# Antibody Fv replacements against an adenylyltransferase/cytidyltransferase family protein

The target is an adenylyltransferase/cytidyltransferase family protein from Enterobacterales: MIIGYTSGIFDLFHQGHKNYLLACKELCDFLIVGVDSNYRAKILKGDTRPIDDISTRLKSVSVYCDYAFEKIEQSGVYINKYHPEVFFRSRDNIMNAHKINNKTIYIPYTEGVSTTMLISQRFILN

The starting Fv, with VH and VL each numbered sequentially: VH: QVELVQSGAEVKKPGESLKISCKGSGYTFEDYAHGWVRQAPGKGLEWMGIIYSYDSGARYSPSFQGQVTISADKSISTAYLQWSSLKASDTAMYYCARHLGQFTFGALAYWGQGTLVTVSS VL: DIALTQPASVSGSPGQSITISCTGTSSGKVKLPLASWYQQHPGKAPKLMIYEFSTRPSGVSNRFSGSKSGNTASLTISGLQAEDEADYYCSSQTASGRTSVFGGGTKLTVL

All structures and outcomes here are computed predictions, and none has been measured.

1. The first mutant is VH F105→Y/VL T55→Q. In the starting design, VH F105 in CDR-H3 rests against target D66, and VL T55 in CDR-L2 hydrogen-bonds to target K81. Given these replacements, the Fv is predicted to bind worse, so the start remains the running best. The mutant cannot be placed reliably on the target, and neither change can be singled out.

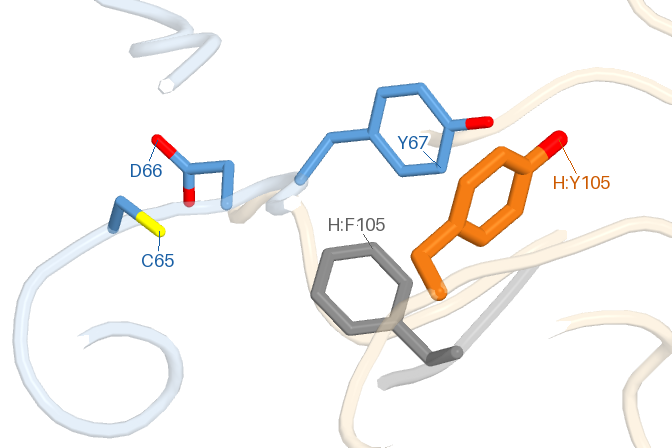
VH F105→Y, with the old side chain in gray, the new one in orange, and target C65, D66 and Y67 in blue. Only one of the repeated predictions is pictured each time, with dashes for its possible hydrogen bonds; a bond that most other predictions lack is treated as absent in the text.

2. Next comes VH F105→L/VL F53→L/VL S54→A/VL S96→P. VH F105 meets target D66, VL F53 leans on target Y82, and VL S54 and S96 graze target K81 and D66, respectively. Predicted binding afterwards is weaker, and the mutant is dropped. No dependable pose emerges; the loss of two aromatic rings or a stiffened CDR-L3 could be responsible.

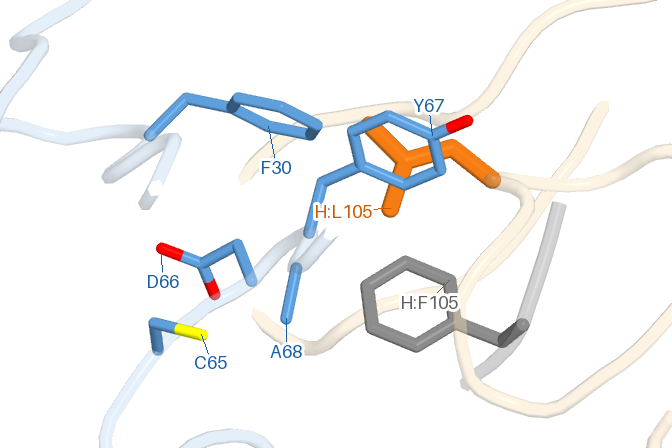
VH F105→L, superposed on the earlier design's pose, near target F30, D66 and Y67.

3. VH F103→Q/VL P33→L alters two packing residues. VH F103 lies along helical target residues S55, L58 and K59, while VL P33 in CDR-L1 covers target M1 and F30. In sum, this is a predicted setback, and the running best stands. There is no trustworthy complex to inspect, but glutamine may substitute poorly for the ring, and leucine may reshape CDR-L1.

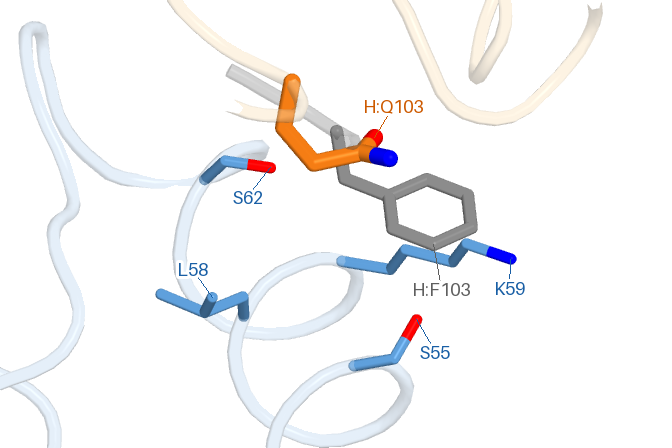
VH F103→Q beside target S55, L58, K59 and S62.

4. In VH G101→Q/VL K29→N/VL L32→I/VL S96→N, the first three positions have no consistent target contact, and VL S96 only brushes target D66. Under these replacements the interface is expected to strengthen, and all four enter the running best. VH Q101 now skims target Y67, A68 and F69, and VL I32 just reaches target I3; neither asparagine makes lasting contact. VH T104 gains a hydrogen bond to the target A68 backbone, while VH F105 loosens from target D66. CDR-H3 may sit better against this strand, though no single replacement can take the credit.

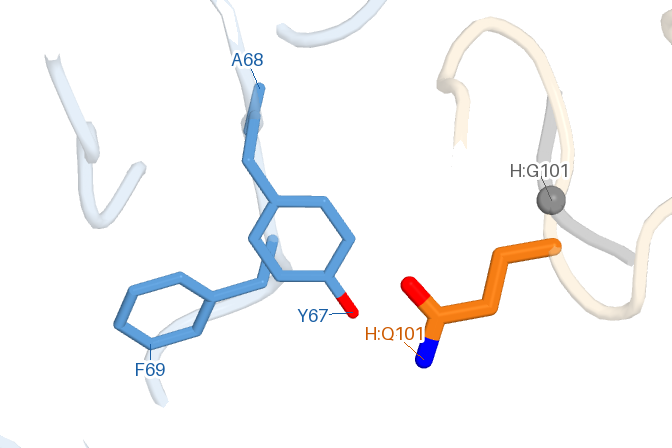
VH G101→Q beside target Y67, A68 and F69.

5. This mutant is VH F103→E/VL V30→L/VL L34→I/VL F53→D. VH F103 packs against target S55 and K59, its backbone bonding to target S62. VL V30 touches target M1, VL L34 sits among target F30, Y67 and Y82, and VL F53 grazes target K81. With these changes the Fv is expected to bind far worse, and the set is discarded. No reliable pose results. Trading two rings for carboxylates is a plausible cause, even with target lysines nearby.

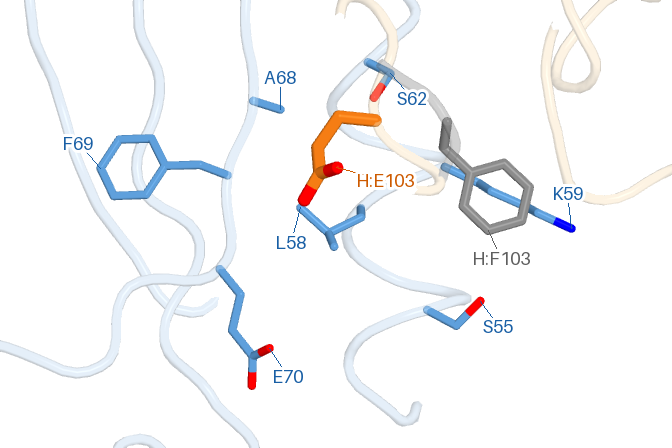
VH F103→E with surrounding target residues, including S55, L58, K59 and S62.

6. VL P33→D replaces a proline that now contacts target M1, I3 and F30. Computed binding is far weaker, so proline stays. The mutant finds no convincing placement, probably because aspartate puts a charge against a hydrophobic patch and removes proline's restraint on the loop.

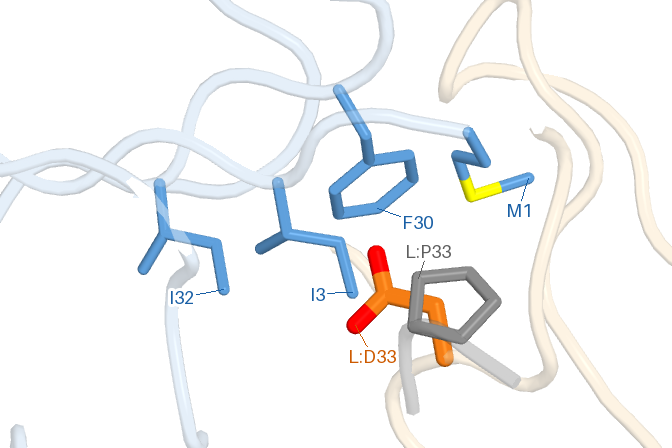
VL P33→D, superposed on the earlier design's pose, near target M1, I3, F30 and I32.

7. VL L34→I, on its own, changes the CDR-L1 leucine facing target F30, Y67 and Y82. The prediction is an improvement, and this becomes the running best. Isoleucine keeps the same aromatic partners. Framework residue VL K68 gains a hydrogen bond to the target Y82 backbone, while VL E52 stops packing against target K81. The β-branched side chain may subtly reseat VL.

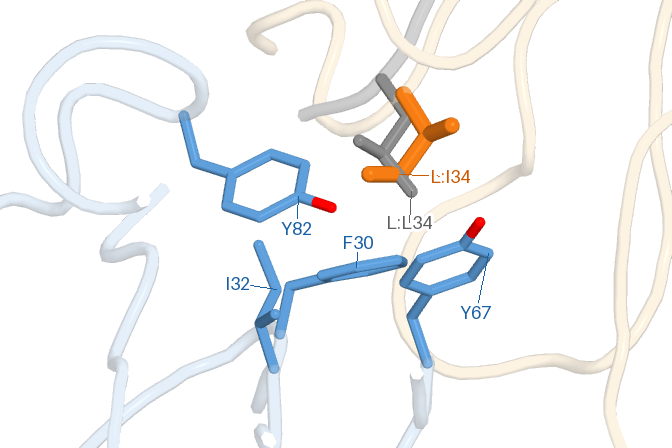
VL L34→I among target F30, I32, Y67 and Y82.

8. VH T104→P/VL P33→D replaces the threonine bonded to the target A68 backbone and the proline lying on target M1 and F30. Under this pair the modelled interface becomes far weaker, and neither is kept. No pose is reliable. The aspartate was already very damaging alone, so the cost of the new proline is unknown.

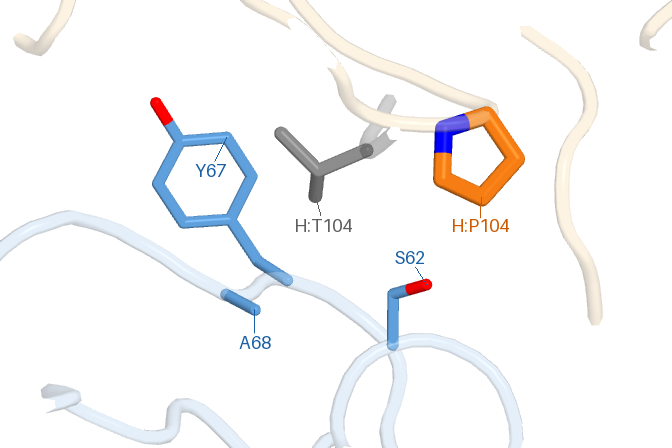
VH T104→P, superposed on the earlier design's pose, near target S62, Y67 and A68.

9. VH F105→W/VL T55→E changes a ring now only brushing target D66 and Y67, and a threonine hydrogen-bonded to target K81. Given both, the Fv is predicted to bind about as well as before, and the running best is unchanged. The tryptophan packs against target S62 and D66 and bonds to the latter's backbone, while the glutamate forms a salt bridge with target K81. VH Y52 engages target S62 and VH F103 reaches target L58, but VL K68 loses its bond to target Y82. The contacts do not explain why so much new interaction brings no gain.

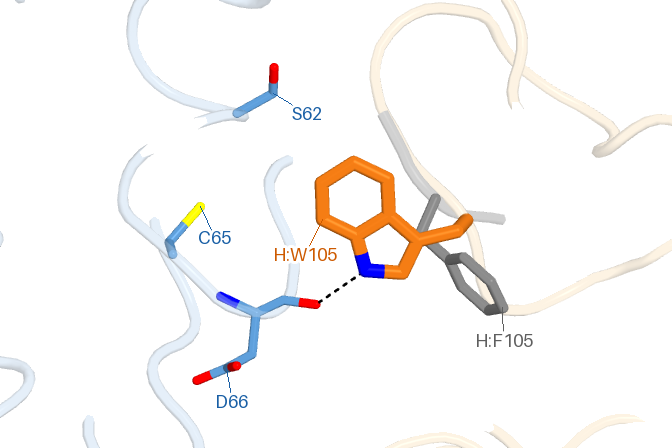
VH F105→W beside target S62, C65 and D66.

10. In VH F105→V/VL Q93→P, the same lightly engaged ring changes along with a CDR-L3 glutamine that touches target F30 and bonds to the target D66 backbone. Predicted binding is stronger, and both are carried forward. Valine still only brushes target D66 and Y67, and proline retains target F30 without the hydrogen bond. VH F103 adds packing with target L58, VL P33 adds target I3, and VL K31 shifts its packing from target E85 to H83. VH T104 loses its bond to target A68. Better hydrophobic fit may outweigh the lost bonds, though the two replacements cannot be separated.

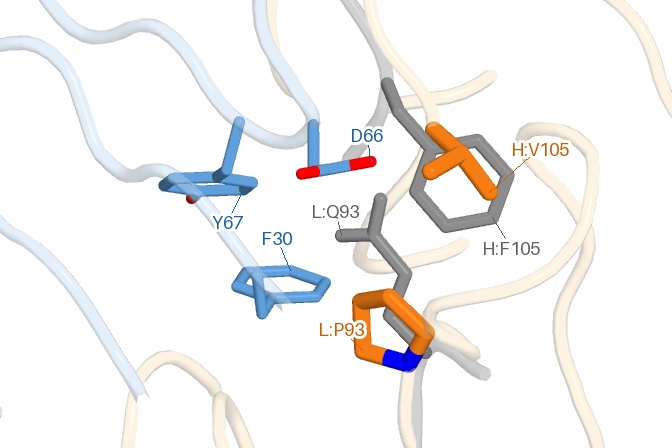
VL Q93→P and VH F105→V near target F30, D66 and Y67.

11. VH Q102→K/VL G97→K replaces a glutamine skimming target S55 and L58 and a glycine with no regular partner. The interface is expected to become stronger, making this the running best. VH K102 hydrogen-bonds to target S55, whereas VL K97 makes no stable contact. VL E52 gains packing with target Y82, and VL K68 bonds to the target K81 backbone and takes over packing against target H83 from VL K31. The benefit could come from the direct bond, from better seating of VL, or from both.

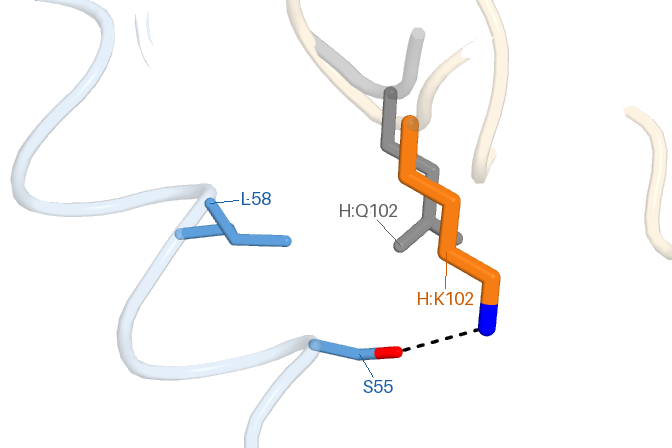
VH Q102→K beside target S55 and L58.

12. The next mutant is VH Q101→L/VH V105→I/VL E52→Q/VL R98→M. VH Q101 rests on target F69, VH V105 grazes target D66 and Y67, and VL R98 bonds to the target S62 backbone. VL E52 packs against and hydrogen-bonds to target Y67 and Y82, and forms a salt bridge with target K81. Overall this is a large predicted setback, and nothing is retained. VL Q52 bonds to target Y67 and K81 but loses the salt bridge and target Y82. VL M98 disengages, and VH L101 and I105 make only glancing contact. VH K102 and VL N96 lose their hydrogen bonds, although VL T55 and K97 gain others. The dismantled polar network is the likely cause.

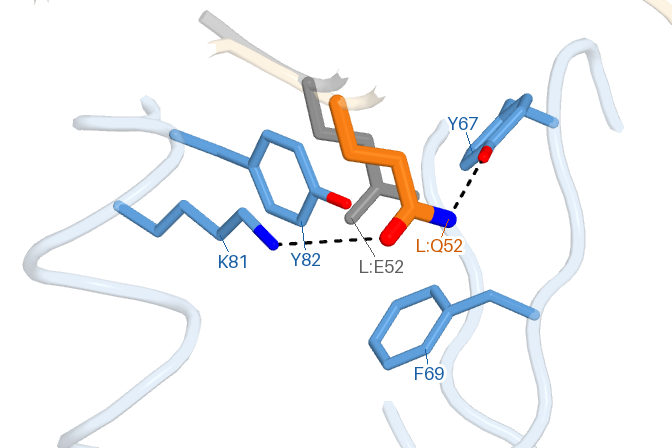
VL E52→Q among target Y67, F69, K81 and Y82.

13. VH Q101→I/VL E52→W again changes the glutamine on target F69 and the glutamate linking target Y67, K81 and Y82. With this pair the Fv is expected to bind far worse, so the running best holds. No credible pose is found. Tryptophan cannot supply the salt bridge and may be too bulky, though losing VH Q101 may also matter.

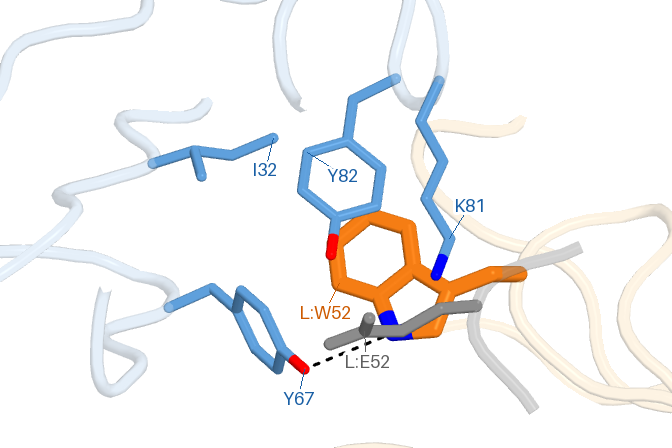
VL E52→W among target I32, Y67, K81 and Y82.

14. VL T55→Y replaces a threonine that by now only grazes target K81. Modelled binding is weaker, and threonine stays. Tyrosine both packs against and hydrogen-bonds to target K81, but VL I34 loses its packing with target F30, as does VL E52 with target Y82. The ring seems to gain a peripheral contact at the expense of more central ones.

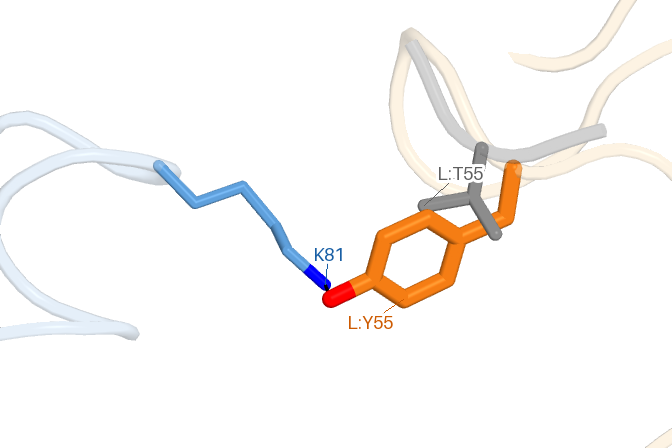
VL T55→Y beside target K81.

The best design overall is mutant 11, predicted to bind far better than the start, with a confidently modelled interface. It carries VH G101→Q/Q102→K/F105→V and VL K29→N/L32→I/L34→I/Q93→P/S96→N/G97→K.

Its sequence is: VH: QVELVQSGAEVKKPGESLKISCKGSGYTFEDYAHGWVRQAPGKGLEWMGIIYSYDSGARYSPSFQGQVTISADKSISTAYLQWSSLKASDTAMYYCARHLQKFTVGALAYWGQGTLVTVSS VL: DIALTQPASVSGSPGQSITISCTGTSSGNVKIPIASWYQQHPGKAPKLMIYEFSTRPSGVSNRFSGSKSGNTASLTISGLQAEDEADYYCSSPTANKRTSVFGGGTKLTVL

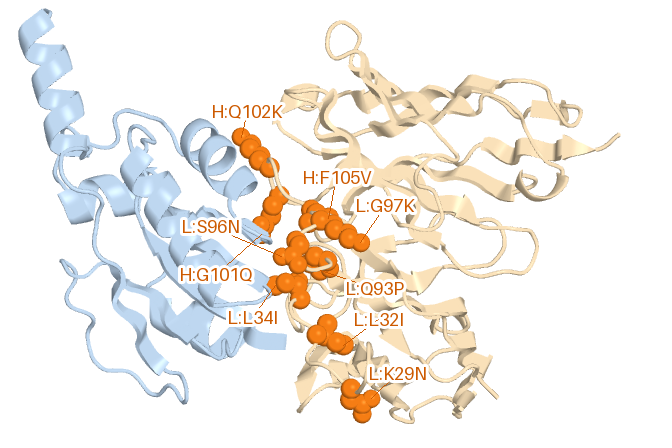
The final complex, with the target in pale blue, the Fv in pale orange, and side chains that differ from the start as orange spheres.

The predictions favor compact nonpolar side chains over target M1, I3, F30, Y67 and Y82, supplied by VL P33, I34 and P93; single replacements support the first two directly. Beside them, the favored design has a carboxylate at VL 52 joining target K81 and both tyrosines. In CDR-H3, VH F103 lays a ring on the target helix, VH K102 bonds to target S55, VH Q101 rests on target F69, and VH T104 again bonds to the target A68 backbone. VL K31, K68, N96 and R98 add polar contacts, while a small valine suffices at VH 105.

The predictions disfavor aspartate at VL 33 and tyrosine at VL 55. They also argue against replacing VL E52, making VH 103 polar or making VH 101 aliphatic, though that evidence comes only from combined replacements. Extra contacts appear to be worth little if they unsettle the packing around target F30 and Y82.